# Nanobody variants against a Chitinophaga thioredoxin

The target is a thiol-disulfide isomerase, or thioredoxin, from Chitinophaga: MNRNFILRLVFIMAGIASASWTYGQHSPTDTATLIHPGDQAPAVTFETAPGKTTTFADYRGKIVFINFFATWCGPCRAEMPSLNERVWLAHKDDPRFVFLAFGREHNWTEVNEFKGKIKVDFPLLPDMKRNVFGKFATAYIPRNVILDENGKVIWESSGFQPEEFEKMIQLLNEKLQKKA

The starting nanobody, numbered sequentially rather than by an antibody scheme: EVQLVESGGGLVQPGGSLRLSCAASGFTDRYAPWSWVRQAPGKGLEWIGRITYFGGTMYNPSLKSLVTISRDNSKNTLYLQMNSLRAEDTATYYCARPSGDGKDDDGGDLQGAYWGQGTTVTVSS

This is the structural model for those sequences.
Amino acid sequence: MNRNFILRLVFIMAGIASASWTYGQHSPTDTATLIHPGDQAPAVTFETAPGKTTTFADYRGKIVFINFFATWCGPCRAEMPSLNERVWLAHKDDPRFVFLAFGREHNWTEVNEFKGKIKVDFPLLPDMKRNVFGKFATAYIPRNVILDENGKVIWESSGFQPEEFEKMIQLLNEKLQKKA
Amino acid sequence: EVQLVESGGGLVQPGGSLRLSCAASGFTDRYAPWSWVRQAPGKGLEWIGRITYFGGTMYNPSLKSLVTISRDNSKNTLYLQMNSLRAEDTATYYCARPSGDGKDDDGGDLQGAYWGQGTTVTVSS
């Protein structure tokens, strides 16, 4: 058995059995999720441009939408047009809104080339060693997470399921319209 | 019909070098990562590394200094360069490509992956 490959598979498979919780935001078998609604955003440093780093704490006061993808992930690619239209283009000019899309196990060159192919307007960020992803989950993409103004998780989901996606969009829109 | 065919295996002396190839056909998802895996006689599978369509590599840390993975997208061919070979590198070497259906695909799910037939490398003096 490939030790590294099998260890990754074993984590995925072992997680399925131990987290038999289901509600409309999660796969019934997704036990790989480490951060749940109500939790504080994890402490982690990540790049927003080559050589420029930040943390989630720097976004206090803002609604933060976080996406995790990989270039090889079919459902990730399938949801990206809706993310572009329904999340990015809908809210990009709201100063209270932040969008972060992390390419799990991708570097800057890869995410930049992929952006050209997938034709989205939002920035794609690297996460070559899963430094950010690994704080949220051990496996499965796509993942979407929404943080409130205090850095608390108010939405977490994995996979691309249209009904769940609509609920996520509803929540995001309500949070960004609440000030009115 | 999808196919993966490895080649380039054989007998090599300790300290030698060898380049393996994997030719692919019939795949519709060009973005799928491409992996090398080996199995020594009487042992389990050992992941060597993978390369993305855009050239990003990831290696098993224990093998990183010994191997280089590359791909030629125009020829639909994956390569494994191995250097400073030792007897413990004797194995059947496989290329593998995940299904790419992407439901909950972490790129590491062997159950749904396409596998080649393997090519055998024997390191012996």

All structures and binding outcomes here come from computational prediction, not from measurement.

## 1. G108N

Binder G108, in CDR3, has no steady contact with the target. The asparagine variant is predicted to bind more weakly, so the starting design remains the template, the best design so far. No reliable pose emerges; the loop may need glycine's backbone freedom.

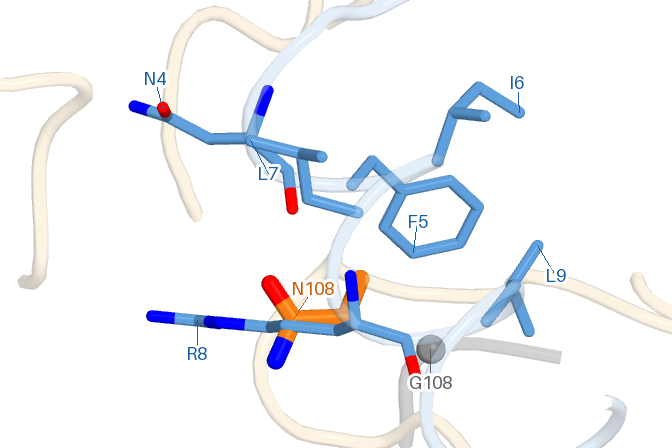
G108N overlaid on the template's pose near target N4 to L9, with the old side chain gray, the new one orange and target residues blue. Each close-up shows one of several predicted models, with close polar atoms joined by dashes; the text follows the consensus of the predictions, so the two can differ.

## 2. P33G

In CDR1, binder P33 rests against target W72. Predicted binding weakens with glycine, and the complex is too uncertain to assign contacts. Removing the ring probably costs both nonpolar contact with the tryptophan and loop rigidity.

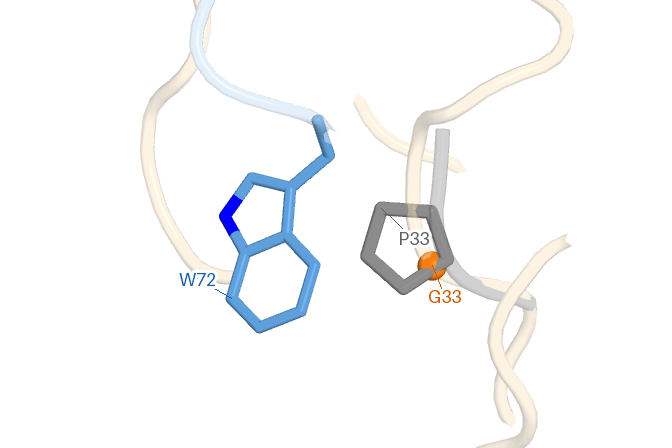
P33G overlaid on the template's pose beside target W72.

## 3. G56N/G108Q

The backbone of binder G56, in CDR2, hydrogen-bonds to target E110, while binder G108 has no regular partner. This variant is predicted to bind more weakly and cannot be placed reliably. Either glycine could be supporting a loop shape, but their effects cannot be separated.

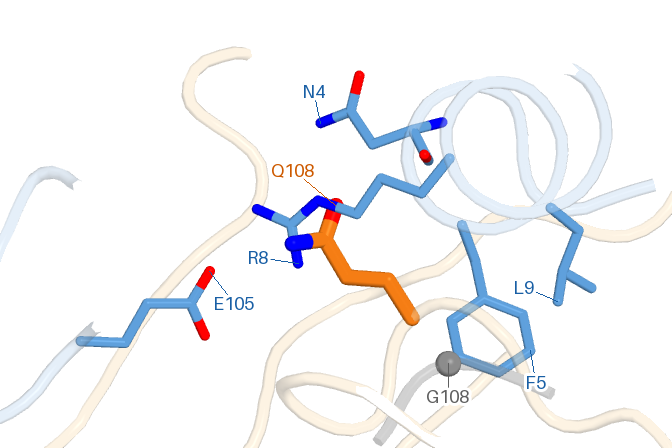
G108Q overlaid on the template's pose near target F5, R8 and E105.

## 4. T52S

Binder T52, in CDR2, also hydrogen-bonds to E110, on a target helix. With serine, the nanobody is expected to bind more weakly, and its pose is uncertain. Serine keeps a hydroxyl, so threonine's methyl may help by filling space or orienting that group.

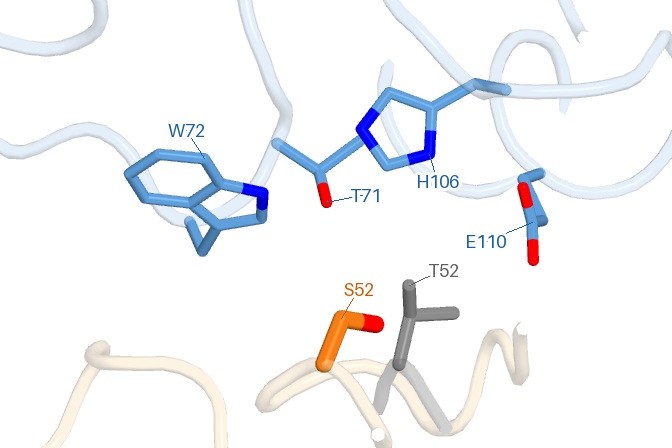
T52S with target T71, W72, H106 and E110.

## 5. T52H

Histidine now replaces the same binder threonine, the partner of target E110. The prediction is weaker binding than the template's, with no dependable contacts. An imidazole can donate a hydrogen bond, but it is probably too bulky to do so here.

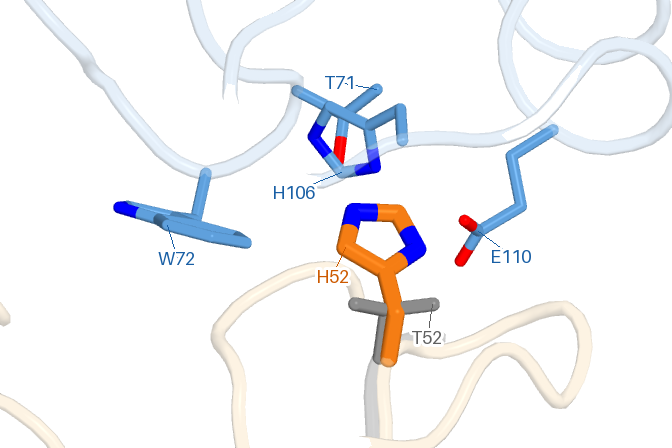
T52H overlaid on the template's pose among target T71, W72, H106 and E110.

## 6. F54V

Binder F54, in CDR2, nestles against target loop residue T71 and helical residues E110, E113, F114 and K117. The valine variant is predicted to bind more weakly. Its placement is unresolved, but a short, branched side chain presumably cannot cover the same surface as the ring.

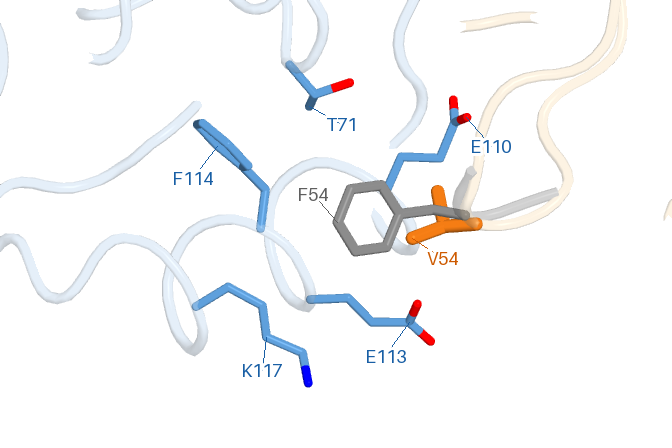
F54V overlaid on the template's pose against target T71, E110, E113, F114 and K117.

## 7. T52E

This substitution puts a carboxylate where binder T52 hydrogen-bonds to target E110. Modelled binding is weaker, and no convincing pose is found. The likely problem is that a hydrogen-bond donor becomes a negative charge facing another.

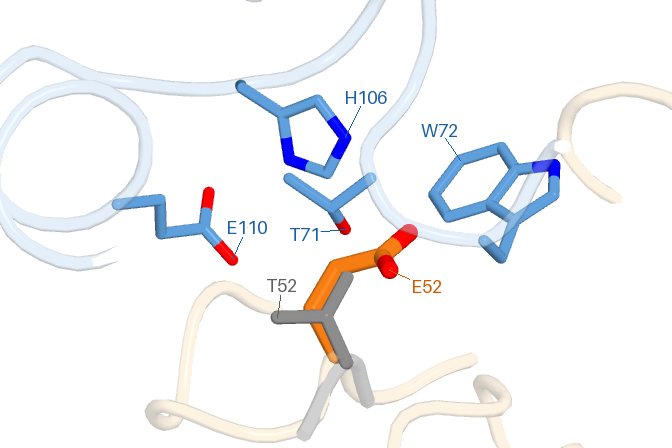
T52E overlaid on the template's pose near target H106 and E110.

## 8. F54K

Lysine replaces the binder ring lying between target T71 and the helix carrying F114. The nanobody is predicted to bind more weakly, with no settled orientation. Possible pairing with target E110 or E113 apparently cannot make up for lost aromatic packing.

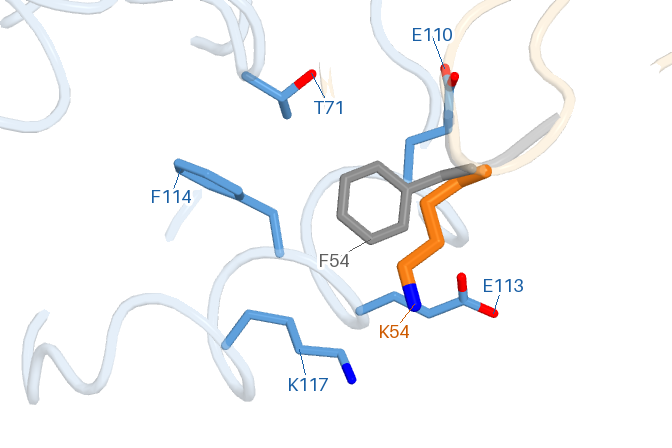
F54K overlaid on the template's pose near target E110, E113, F114 and K117.

## 9. R50H/F54R

Binder R50, in CDR2, forms a salt bridge with E105 on a target strand, while binder F54 covers the patch around target F114. Together the substitutions weaken predicted binding and leave the pose in doubt. Histidine is shorter and mostly neutral, and arginine brings charge to a packing site; either could be responsible.

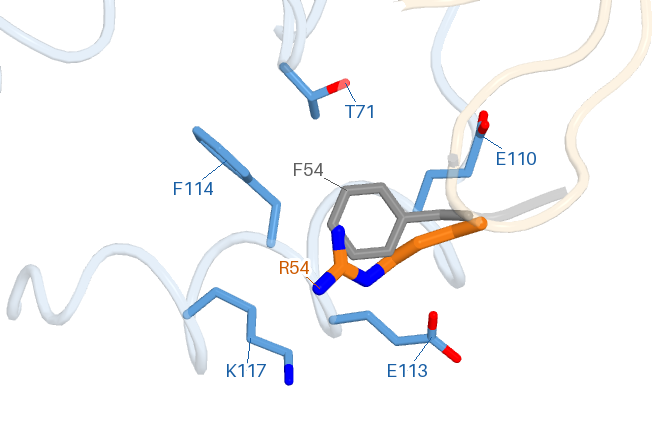
F54R overlaid on the template's pose near target T71, F114 and K117.

## 10. Y31F/D106P

Binder Y31, in CDR1, lies against target R77. Binder D106, in CDR3, forms salt bridges with target R104 and R130, touches A139 and hydrogen-bonds through its backbone to R104. The variant is predicted to bind more weakly, without interpretable contacts. Proline may distort CDR3, though the lost tyrosine hydroxyl could also matter.

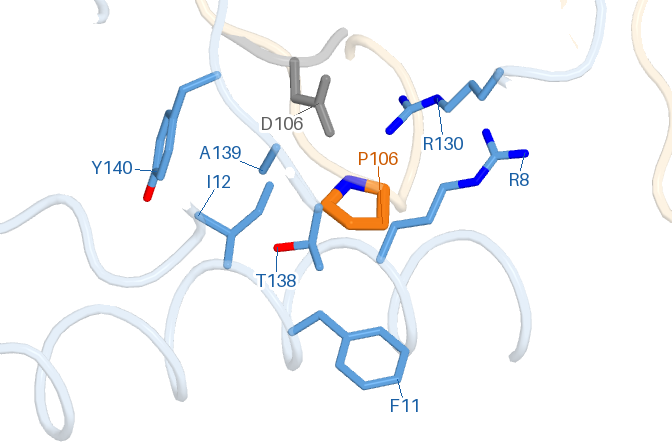
D106P overlaid on the template's pose near target R130, A139 and Y140.

## 11. R50I/F54Y

These substitutions alter the binder's salt bridge to target E105 and its ring beside target F114. Weaker binding is predicted, and the arrangement is uncertain. Isoleucine cannot pair with glutamate, which might suffice as an explanation; tyrosine's own effect is unknown.

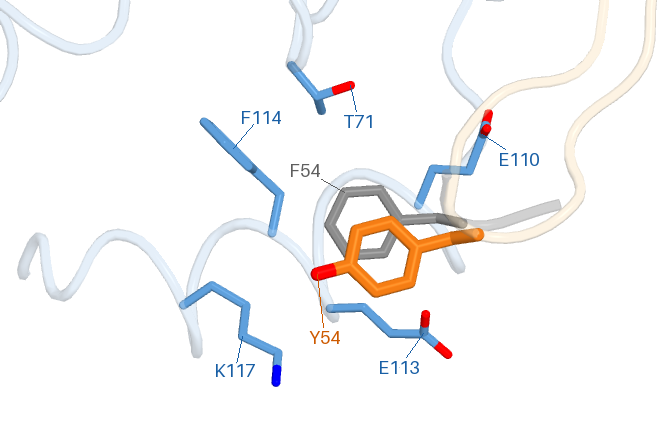
F54Y overlaid on the template's pose near target T71, E113 and F114.

## 12. Y31E/D109M

Binder Y31 contacts target R77, whereas binder D109, in CDR3, has no persistent partner. The pair is expected to bind more weakly than the template, still the starting design. No trustworthy pose results. Glutamate may be a poor replacement for a flat ring against arginine, but methionine could share the blame.

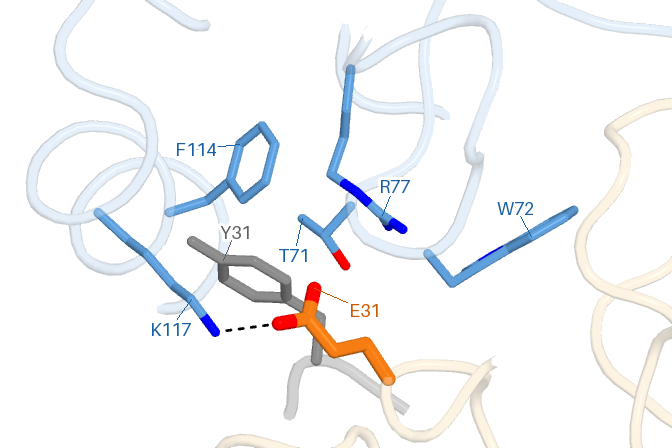
Y31E with target T71, W72, R77, F114 and K117.

## 13. P33M/D106G

Binder P33 touches target W72, and binder D106 engages target R104, R130 and A139. This variant is predicted to bind more tightly and becomes the template.

The pose shifts: M33 keeps the contact with W72, while G106 makes no steady contact. Binder D104, previously against target Y140, now meets A139 and hydrogen-bonds through its backbone to R104. Methionine may fit the tryptophan better, or glycine may let CDR3 resettle; neither substitution is tested alone.

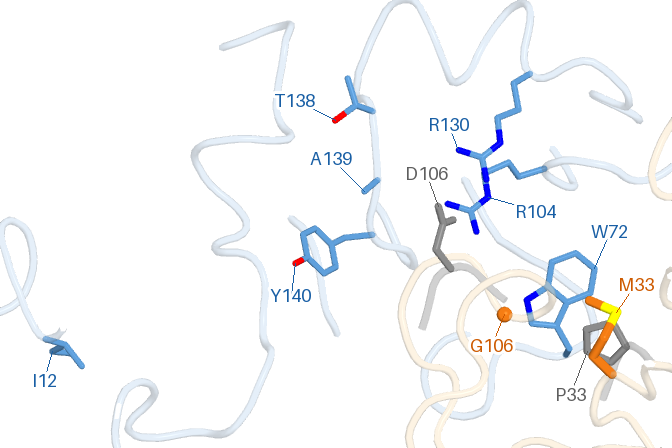
P33M/D106G with target W72, R104, R130, A139 and Y140.

## 14. D104L

In the new template, binder D104 is the CDR3 residue engaging target R104 and A139. With leucine, the nanobody is predicted to bind far more weakly and has no reliable pose. A small, negative side chain probably suits the neighbourhood of that arginine much better than a hydrophobic one.

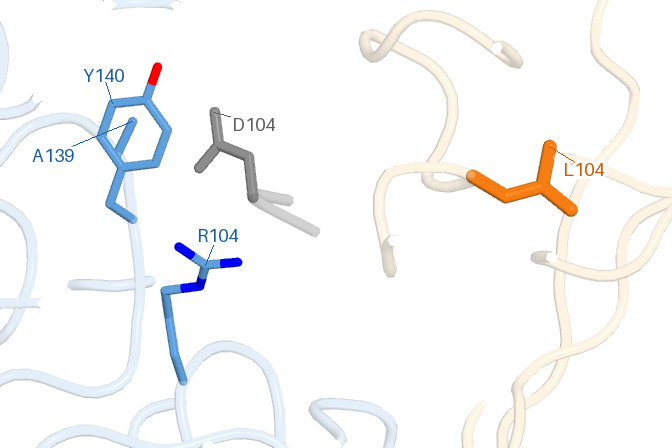
D104L overlaid on the template's pose near target R104, A139 and Y140.

## 15. F54P

Binder F54 still sits against target T71 and the helix from E110 to K117. Proline brings a large drop in predicted binding, leaving the contacts undefined. It removes the aromatic surface and may also force CDR2 out of shape.

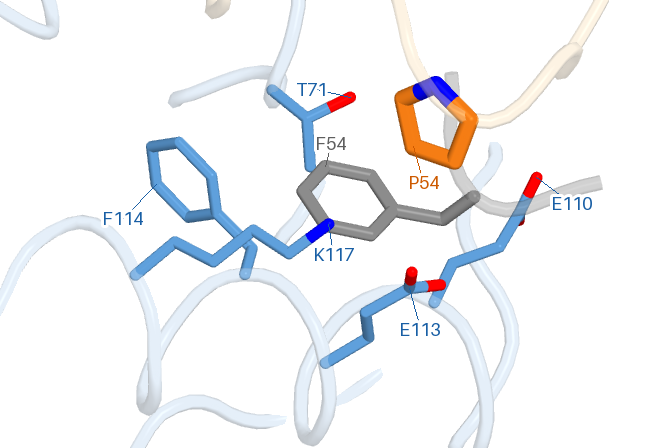
F54P with target T71, E110, E113, F114 and K117.

## 16. G55N

Binder G55, in CDR2, makes no lasting contact with the target. Tighter binding is predicted with asparagine, and the substitution joins the template. The pose shifts, but N55 finds no steady partner either, so direct contacts do not explain the gain.

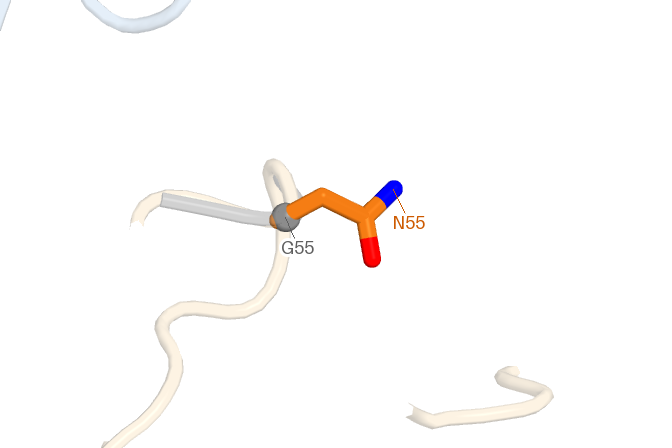
G55N with the old binder overlaid on the new pose and no target residue close enough to draw.

## 17. G100D

Binder G100, in CDR3, only grazes target G74 and R77. The aspartate variant is predicted to bind more tightly and is carried forward.

D100 itself has no steady target contact, but the pose shifts. Binder D104 gains packing against target I141 and a hydrogen bond to its backbone, while binder D109 approaches the like-charged target E105. The benefit is plausibly indirect, with a better-seated CDR3 outweighing that repulsion.

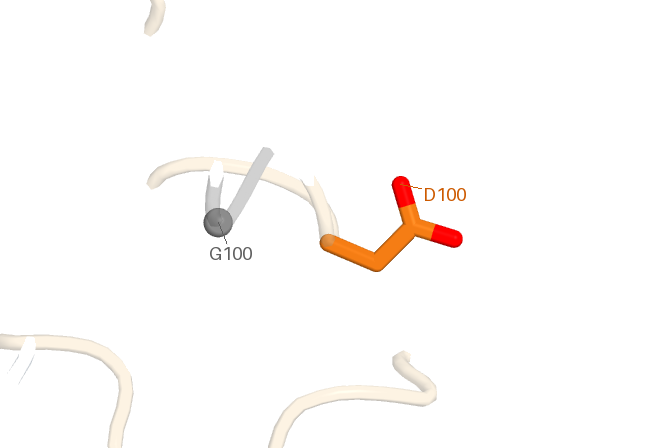
G100D with the old binder overlaid on the new pose and no target residue within drawing range.

## 18. F54K/L110V

Binder F54 retains its patch around target F114, while binder L110, in CDR3, has no consistent contact. This variant is predicted to bind far more weakly, with no credible pose, and the template stands. Lysine is the likelier cause, since it was unfavourable alone in variant 8, although valine may contribute.

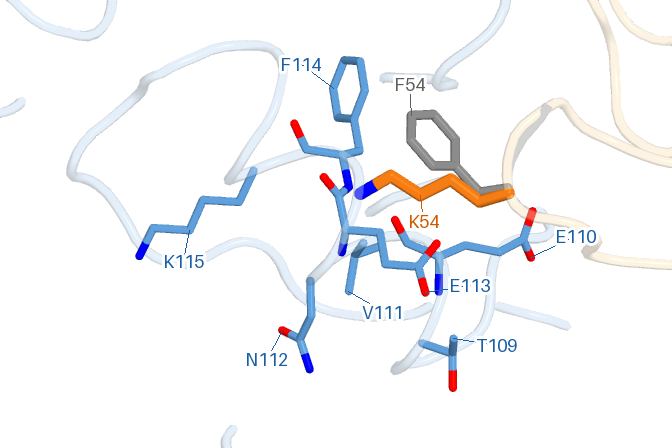
F54K overlaid on the template's pose beside target T109 to K115.

## What the target asks of a binder

The best design carries P33M/G55N/G100D/D106G and is predicted to bind far more tightly than the start, with a confidently modelled interface.

Its sequence: EVQLVESGGGLVQPGGSLRLSCAASGFTDRYAMWSWVRQAPGKGLEWIGRITYFNGTMYNPSLKSLVTISRDNSKNTLYLQMNSLRAEDTATYYCARPSDDGKDDGGGDLQGAYWGQGTTVTVSS

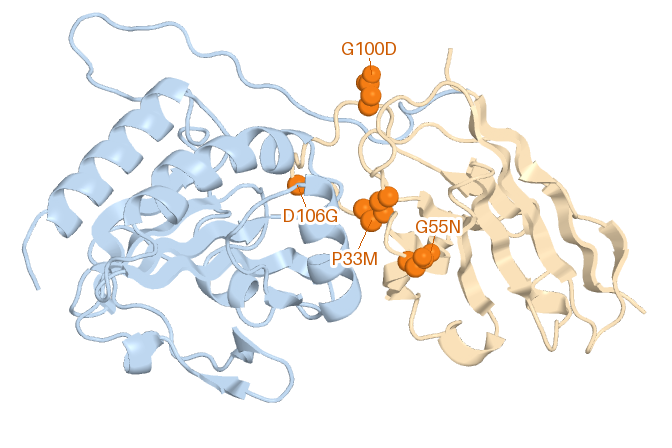
The whole final complex, with the target pale blue, the binder pale orange and side chains that differ from the start as orange spheres.

The predictions favor phenylalanine at binder position 54, against target T71 and the E110 to K117 helix, and threonine at 52, hydrogen-bonded to E110. Binder R50 pairs with target E105 and bonds to its backbone, while binder M58 lies against E105 and M128. In CDR1, the acidic D29 and aromatic Y31 engage target R77, and the nonpolar M33 covers target W72.

In CDR3, the predictions favor aspartate at 104. It forms a salt bridge with target R104, hydrogen-bonds to the backbones of Y140 and I141, and rests against both and W72. Binder G102 adds a backbone hydrogen bond with target G74. Binder N55 and D100 appear to help indirectly.

The predictions argue against valine, lysine or proline at binder position 54, serine, histidine or glutamate at 52, glycine at 33, leucine at 104 and asparagine at 108. Keeping R50 and Y31 also looks prudent, though they were changed only alongside other residues.